Engineer: The target is an XRE family transcriptional regulator from Bacillaceae, possibly just one domain of it: MRELNLDDLLELADEEDKLLNKKLKISKIIYETMKERNLSMKKVADQIEGIGSANISRIVHGENYKINALLKVLELLDLELEVVSKKVEK

The starting antibody Fv, with its heavy (H:) and light (L:) chains each numbered sequentially, is: VH: EVQLVESGGGLVQPGGSLRLSCAASEFSLRLFDMSWVRQAPGKGLEWVSVIDTEGSTAYADSVKGRFTISRDNSKNTLYLQMNSLRAEDTGVYYCARVWLGTFHYWGQGTLVTVSS VL: DIQMTQSPSSLSASVGDRVTITCQASQDIGTDLNWYQQKPGKAPKLLIFDYENLHTGVPSRFSASGSGTDFTFTISSLQPEDIATYYCHQYHTTYTTFGQGTRLEIK

Backbone model:
């Protein structure tokens, strides 16, 4: 029987969950904006030089993508990315 | 890779009960809506139930009041409690991960047979 | 419930043929439609989501179009591995439904 500490597994999954959750929030906003404007992934990709439908798909699904690809999509959709400081809570 | 493994299917008499499980790996259940979809032998797909990330549920009319979807995020497992089973509930039961209304990942299914 | 009617229920075609399957919704569902492939003895697999978007890893010979009530799924050049049953799926409401399926065979 493998001897894995359950607390270690939960901690690792929690960090991955936080990362994925943040990406999925971005994905949802982008997807909903695309749907409001009746834009498919192909139509979005066609309007951005150097971006293919696979790039759009990765963004919508919270997969790995380059920040430059995200920023180009946000610009097309008239969305802004804002980075704010947050207070660390205990 | 994302994996979903169903279990708990079997042969049961009409009026009986079964509890299906769906073990998820390579992702956390708590981040996604989860659904059950069934398929009678030789027939098409029929949605059964969904549970969202906040625990809200919905059911097809054909199973409402008899089936209960639930999940245990600490065990990364989805459940379907099936009560008052009928012959028409016979089929393969799939669990699926839902994103934006779409079933992106499916398990292999578990067979439920309801027969006298 | 929103009824999804696929046409045809089954069809037989040769390798290299263009194959077209249609799906009709009983009410306007906008673009809230997906297509799944199910090979014999296997679980369904997502091909196309939100009416025309190809899922990651799906070959480019698959495509789809439509909106409102009328949707079309196309295989531009049929391959032997495309033997399957194809389902449309609406998620316009929480009470999501599938078409009855289209069984595709190779001659």
């Amino acid at each position: 029987m493998r001897e894995l500490n359950l607390d270690d597994l939960l901690e690792l999954a929690d960090e991955e969950d936080k990362l994925l959750n943040k990406k999925l929030k971005i994905s949802k906003i982008i997807y909903e904006t695309m749907k409001e404007r009746n834009l498919s992934m192909k139509k979005v990709a066609d309007q951005i030089e150097g971006i293919g439908s696979a790039n759009i798909s990765r963004i919508v699904h919270g997969e790995n993508y380059k920040i430059n690809a995200l920023l180009k999509v946000l610009e097309l959709l008239d969305l802004e990315l804002e980075v704010v400081s947050k207070k660390v809570e205990k | 890779e994302v994996q979903l493994v169903e279990s708990g299917g079997g042969l049961v008499q009409p009026g009986g009960s079964l509890r299906l499980s769906c073990a998820a790996s390579e992702f956390s259940l708590r981040l996604f809506d989860m659904s059950w979809v069934r398929q009678a032998p030789g027939k098409g797909l029929e949605w059964v139930s969904v549970i969202d990330t906040e625990g809200s549920t919905a059911y097809a009319d054909s199973v409402k009041g008899r089936f209960t979807i639930s999940r245990d995020n600490s065990k990364n497992t989805l459940y379907l409690q099936m009560n008052s089973l009928r012959a028409e509930d016979t089929g393969v039961y799939y669990c699926a991960r839902v994103w934006l209304g779409t079933f992106h990942y499916w398990g292999q299914g578990t067979l439920v047979t309801v027969s006298s | 419930d929103i009824q999804m009617t696929q046409s045809p229920s089954s069809l037989s075609a040769s390798v290299g043929d263009r194959v077209t399957i249609t799906c009709q919704a009983s009410q306007d569902i906008g673009t809230d439609l997906n297509w799944y492939q199910q090979k014999p003895g296997k679980a369904p697999k997502l091909l196309i989501f939100d009416y025309e978007n190809l899922h990651t890893g799906v070959p480019s010979r698959f495509s789809a179009s439509g909106s409102g009530t009328d949707f079309t799924f196309t295989i531009s050049s049929l391959q032997p591995e495309d033997i399957a049953t194809y389902y449309c799926h609406q998620y316009h409401t929480t009470y999501t439904t599938f078409g009855q399926g289209t069984r595709l065979e190779i001659k």

Analyst: Every structure and effect on binding here comes from computational prediction rather than measurement.

Engineer: Is binding preserved with lysine in place of H:Arg30?

Analyst: Yes, it is predicted to be essentially preserved. Arginine forms salt bridges with target Asp14 and Asp17, while lysine makes no lasting contact, so those bridges seem dispensable. The starting design remains the current lead.

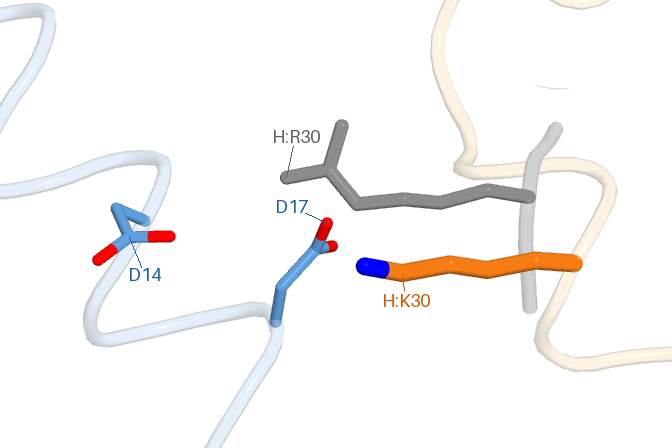
Lysine in place of H:Arg30 near target Asp14 and Asp17, with the old side chain gray, the new one orange and target residues blue. Only one of the repeated predictions is pictured each time, with dashes for its possible hydrogen bonds; the text goes by what most predictions agree on, which may be fewer bonds.

Engineer: Does glycine in place of H:Leu31, together with tyrosine in place of H:Trp99, damage the interface?

Analyst: Yes, predicted binding suffers. The leucine rests against target Asp17, Leu20 and Asn21, and the tryptophan covers Leu24 and hydrogen-bonds to the Val60 backbone. The variant cannot be placed reliably. Lost hydrophobic bulk is a plausible cause, but either replacement could be responsible.

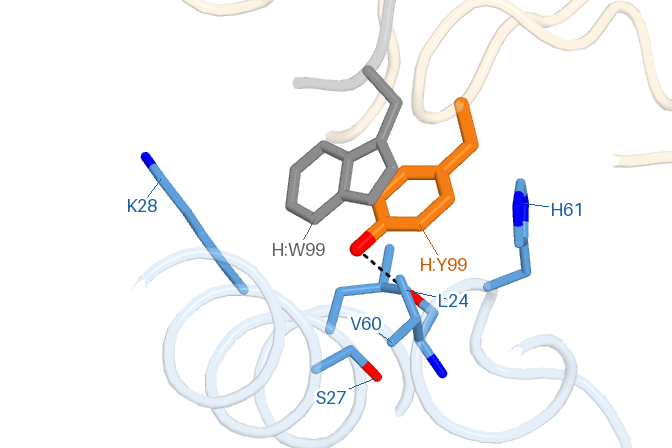
Tyrosine in place of H:Trp99, with target Leu24, Val60 and His61.

Engineer: True or false: asparagine in place of H:Ser56 strengthens binding.

Analyst: False; predicted binding is essentially unchanged. Neither side chain engages the target consistently, so the serine stays.

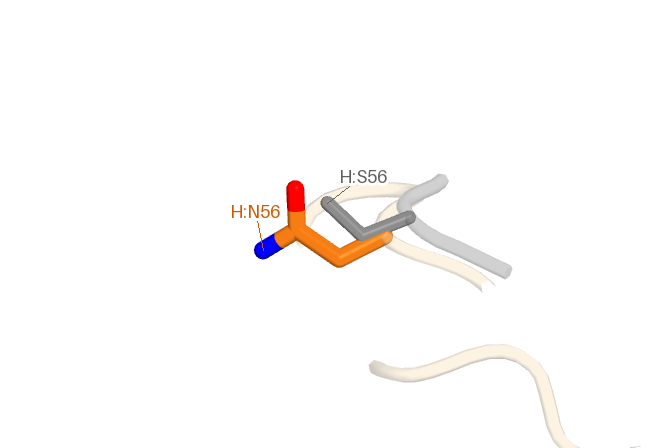
Asparagine in place of H:Ser56, with no target residue close enough to show.

Engineer: How does serine in place of L:Thr56 rank against the current lead?

Analyst: Level with it in the predictions. Threonine hydrogen-bonds to target Ser57, which serine only grazes. That bond apparently contributes little, and the lead is unchanged.

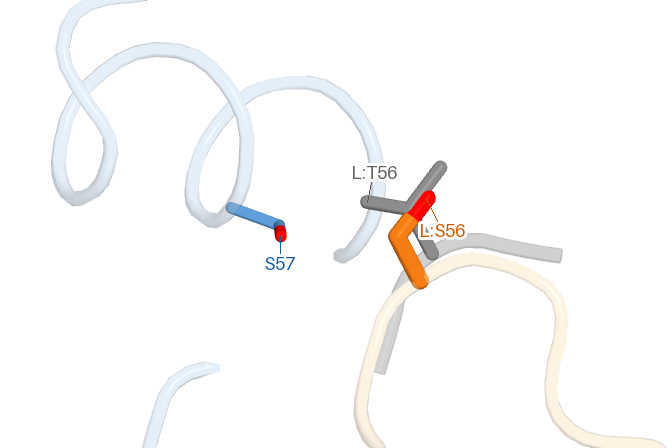
Serine in place of L:Thr56, beside target Ser57.

Engineer: Does binding survive proline in place of H:Phe32?

Analyst: It is predicted to weaken. Phenylalanine lies against target Leu20 and Leu24, whereas the variant has no dependable bound arrangement. Proline removes the aromatic surface and constrains the backbone, and either could unsettle CDR-H1.

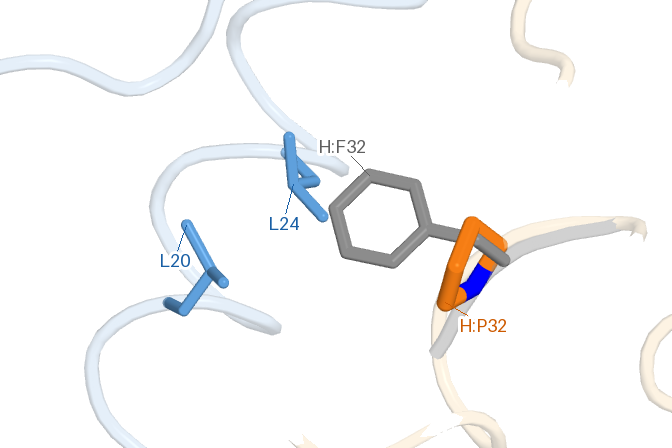
Proline in place of H:Phe32, overlaid on the earlier design's pose with target Leu20 and Leu24.

Engineer: Can you tell me whether lysine in place of L:Asn53 harms the interface?

Analyst: Yes, binding is expected to suffer. Asparagine sits against target Met41 and hydrogen-bonds to its backbone. With lysine the docking is uncertain, perhaps because a long, charged chain cannot reproduce that close polar fit.

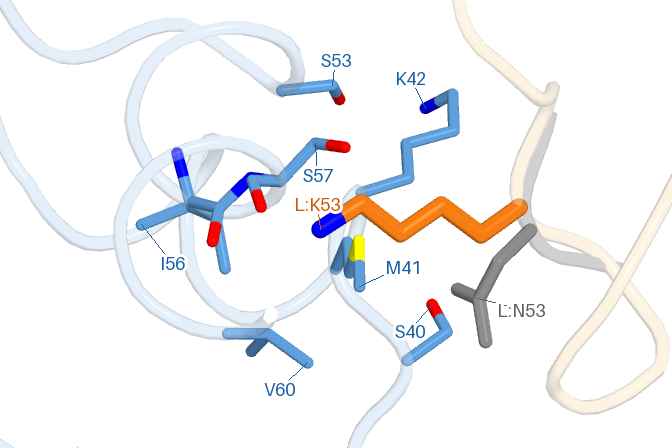
Lysine in place of L:Asn53, overlaid on the earlier design's pose near target Ser40, Met41 and Lys42.

Engineer: True or false: arginine in place of L:Gly30, plus glutamine in place of L:His55, strengthens binding.

Analyst: True, predicted binding improves, and this variant becomes the current lead. Neither original residue holds a steady contact, nor does the glutamine, and the arginine merely brushes target Lys35. Hydrogen bonds from L:Asp50 to target Tyr31 and from L:Tyr91 to Lys35 actually disappear. The contacts don't explain the gain, and neither replacement can be credited alone.

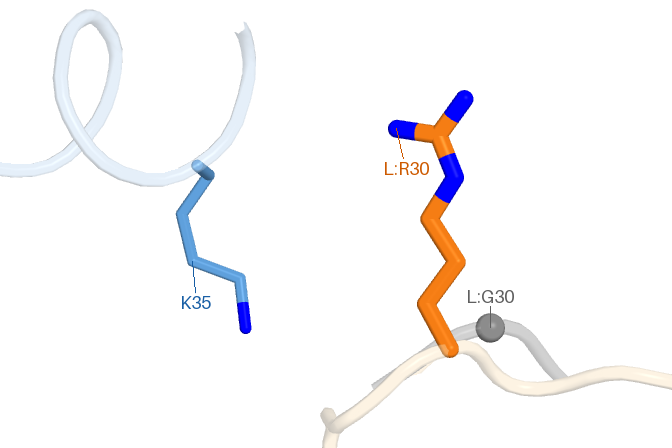
Arginine in place of L:Gly30, near target Lys35.

Engineer: On this new lead, where does lysine in place of H:Arg30 rank?

Analyst: Level, as modelled. Here both residues form a salt bridge with target Asp17, so either positive side chain appears to serve. Arginine stays.

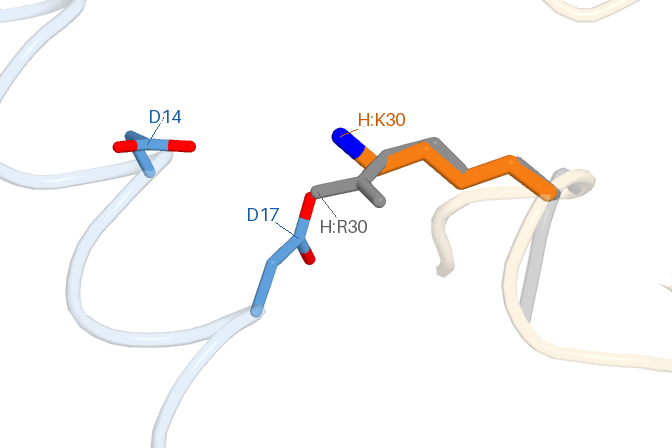
Lysine in place of H:Arg30, with target Asp14 and Asp17.

Engineer: Is binding maintained with methionine in place of H:Leu100?

Analyst: No, the prediction is that it drops. This CDR-H3 leucine touches target Lys28 and Tyr31, but methionine keeps only Tyr31, and a hydrogen bond from L:Thr31 to target Lys35 also goes. A branched side chain may fill this spot better than a flexible, linear one.

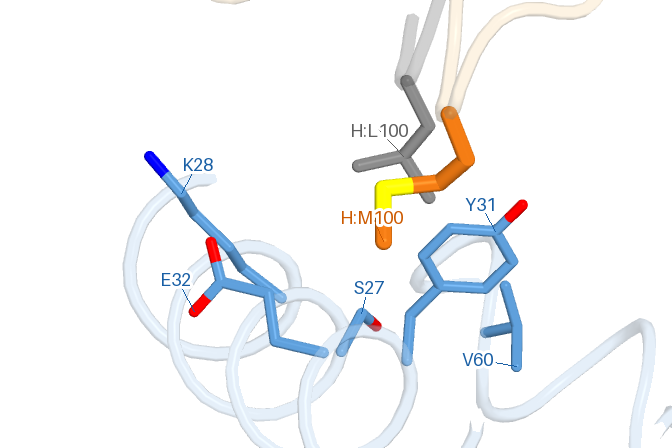
Methionine in place of H:Leu100, with target Lys28 and Tyr31 among the surrounding residues.

Engineer: Would histidine in place of L:Tyr91 damage the interface?

Analyst: No, it is predicted to benefit binding, and we carry it forward. Tyrosine hydrogen-bonds to target Tyr31, while histidine just skims Lys35. However, L:Phe49 now leans on Tyr31, and L:Asp50 regains its bond to Tyr31 and presses against Lys35. The smaller ring may let these neighbors settle in, outweighing the loss of H:Trp99's contact with target His61 and L:Thr31's bond to Lys35.

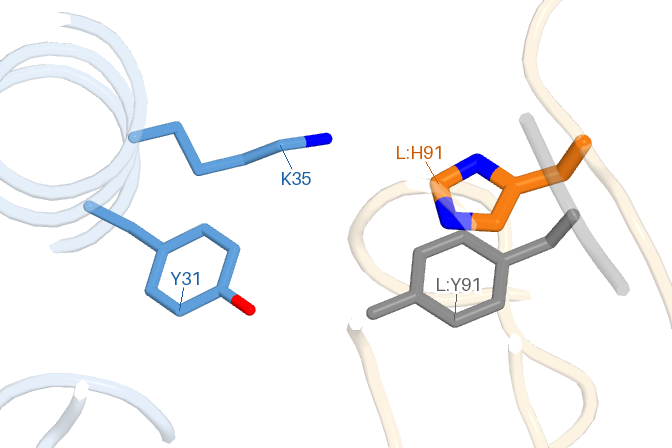
Histidine in place of L:Tyr91, with target Tyr31 and Lys35.

Engineer: True or false: with that histidine present, lysine in place of H:Arg30 strengthens binding.

Analyst: False; computed binding hardly moves. Arginine bridges to target Asp14 and Asp17, and lysine scarcely reaches Asp17. Those bridges again look optional, and the lead stands.

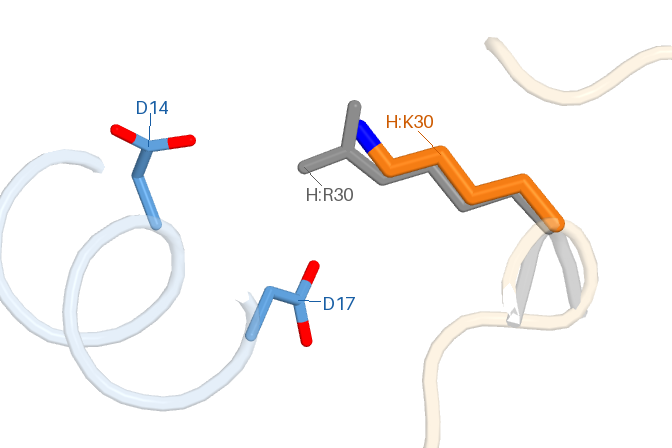
Lysine in place of H:Arg30, alongside target Asp14 and Asp17.

Engineer: How does alanine in place of L:Asp32 compare with the current lead?

Analyst: It falls below it in predicted binding. Aspartate forms a salt bridge with target Lys35, which alanine cannot, and L:Asp50 loses its packing against that lysine too. This charge pair seems to matter more than those of H:Arg30.

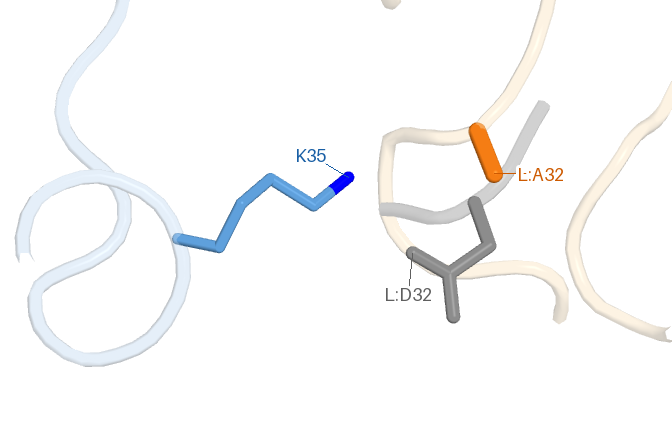
Alanine in place of L:Asp32, near target Lys35.

Engineer: Is binding preserved with proline in place of L:Leu54?

Analyst: No, modelled binding is reduced. Both residues make only glancing contact with target Met41, but the neighbors change. L:Phe49 and L:Asn53 lose their contacts with target Tyr31, and L:Glu52 loses its salt bridge to Lys43, although L:Thr31 regains its bond to Lys35. Proline probably distorts CDR-L2.

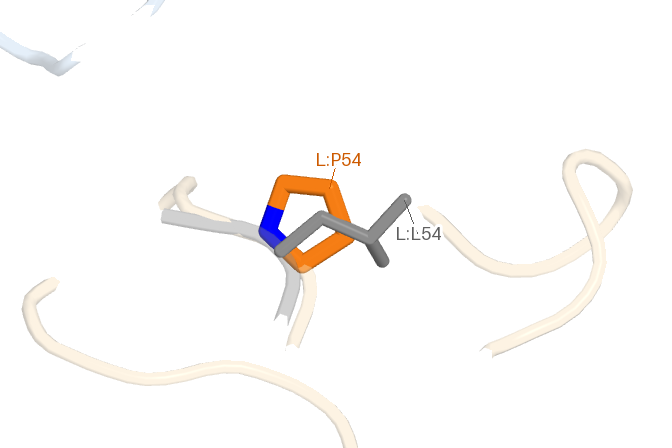
Proline in place of L:Leu54, with no target residue near enough to draw.

Engineer: Do arginine in place of H:Trp99 and phenylalanine in place of L:Gln55 together hurt the interface?

Analyst: Yes, binding is expected to weaken. Arginine still lies on target Leu24, but hydrogen-bonds to that residue's backbone instead of Val60's. Phenylalanine packs against target His61, which glutamine hardly reaches. A charge on a hydrophobic patch may be the cost, though the two effects cannot be separated.

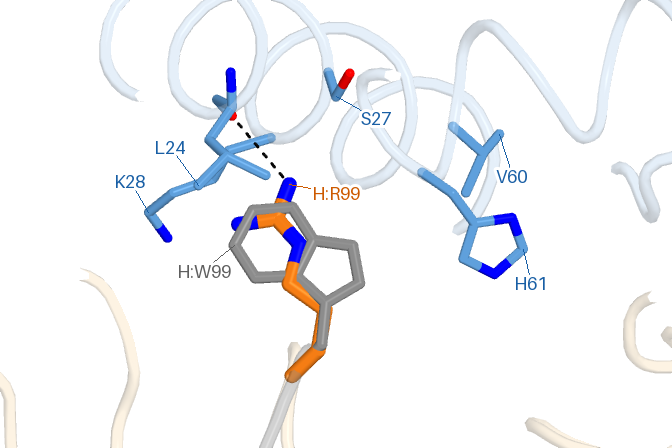
Arginine in place of H:Trp99, with target Leu24, Lys28 and Val60.

Engineer: True or false: leucine in place of L:Tyr51 strengthens binding.

Analyst: False; the prediction is about the same. Tyrosine's hydrogen bond to target Lys43 vanishes and leucine adds no stable contact, suggesting that the bond is expendable. Tyrosine stays.

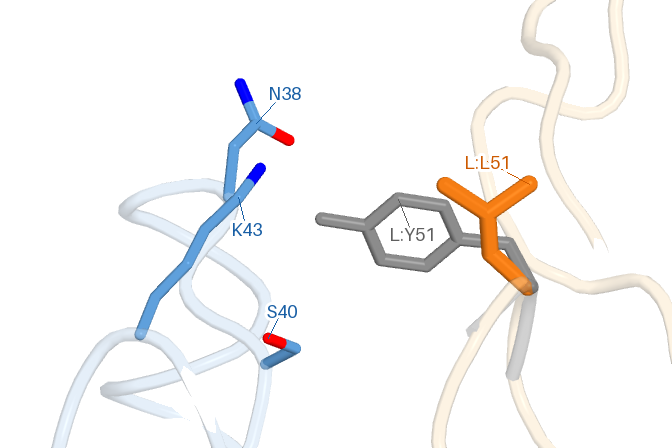
Leucine in place of L:Tyr51, with target Asn38, Ser40 and Lys43.

Engineer: Where does phenylalanine in place of H:His104 rank?

Analyst: Above the current lead in predicted binding, so it takes over. In the outgoing lead, histidine only brushes target His61. Phenylalanine packs against it, while L:Phe49 gives up its own contact there. A nonpolar ring from CDR-H3 seems to cover His61 more effectively.

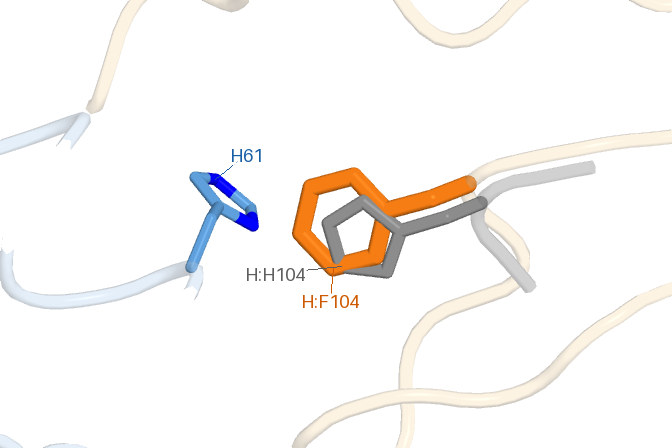
Phenylalanine in place of H:His104, beside target His61.

Engineer: Does binding hold with isoleucine in place of H:Leu31 and lysine in place of H:Phe32?

Analyst: No, it is predicted to decline. Isoleucine keeps target Asp17 and Leu20 but loses Asn21, and lysine keeps Leu24 but loses Leu20. Putting a charge beside those leucines is plausibly unfavorable, though the isoleucine may contribute too.

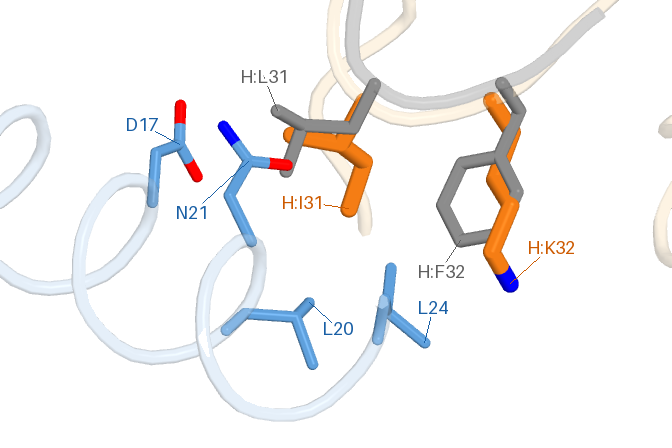
Isoleucine and lysine in place of H:Leu31 and H:Phe32, with target Asp17, Leu20, Asn21 and Leu24.

Engineer: Would lysine in place of H:Arg30, with tyrosine in place of H:Phe32, damage the interface?

Analyst: No, binding is expected to hold, without displacing the lead. Lysine still touches target Asp17 but forms neither salt bridge. Tyrosine keeps Leu24 and loses Leu20, just as lysine does at H:32, so aromatic character may matter more there than the Leu20 contact.

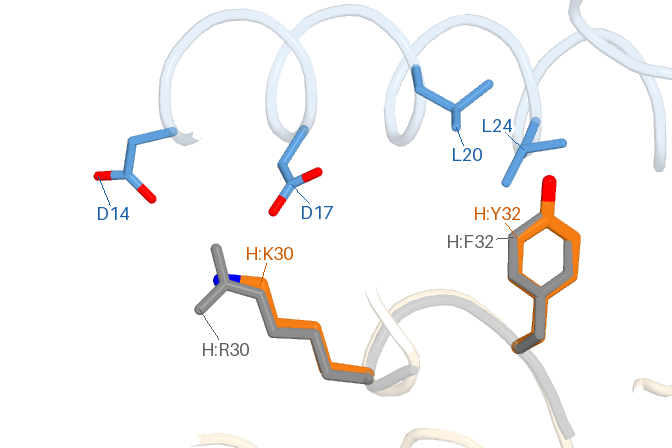
Lysine and tyrosine in place of H:Arg30 and H:Phe32, with target Asp14, Asp17, Leu20 and Leu24.

Engineer: Which design is best overall?

Analyst: The one carrying L:Arg30, L:Gln55, L:His91 and H:Phe104, which has a confidently modelled interface and is predicted to bind far better than the start: VH: EVQLVESGGGLVQPGGSLRLSCAASEFSLRLFDMSWVRQAPGKGLEWVSVIDTEGSTAYADSVKGRFTISRDNSKNTLYLQMNSLRAEDTGVYYCARVWLGTFFYWGQGTLVTVSS VL: DIQMTQSPSSLSASVGDRVTITCQASQDIRTDLNWYQQKPGKAPKLLIFDYENLQTGVPSRFSASGSGTDFTFTISSLQPEDIATYYCHQHHTTYTTFGQGTRLEIK

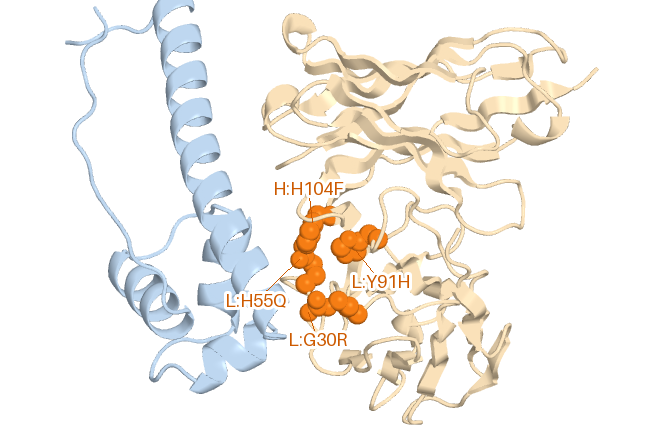
The whole final complex, with the target pale blue, the binder pale orange and side chains that differ from the start as orange spheres.

Engineer: What does this target want from a binder?

Analyst: The predictions favor hydrophobic coverage from the heavy chain: H:Leu31 and an aromatic H:32 over target Leu20 and Leu24, H:Trp99 on Leu24 and the Val60 backbone, branched H:Leu100 on Tyr31, and H:Phe104 on His61. The evidence for H:Leu31 and H:Trp99 comes only from paired replacements.

On the light chain, they favor acidic L:Asp32 and L:Asp50 facing target Lys35, compact, polar L:Asn53 at the Met41 backbone, and histidine over tyrosine at L:91, with L:Phe49 against Tyr31. L:Arg30 and L:Gln55 help as a pair, for unclear reasons. The polar contacts of H:Arg30, L:Tyr51 and L:Thr56 appear more forgiving.

The predictions argue against proline at H:32 or L:54, lysine at L:53, and removing the acid at L:32. More tentatively, they discourage shrinking the side chains that cover the target's leucines or replacing them with charged ones.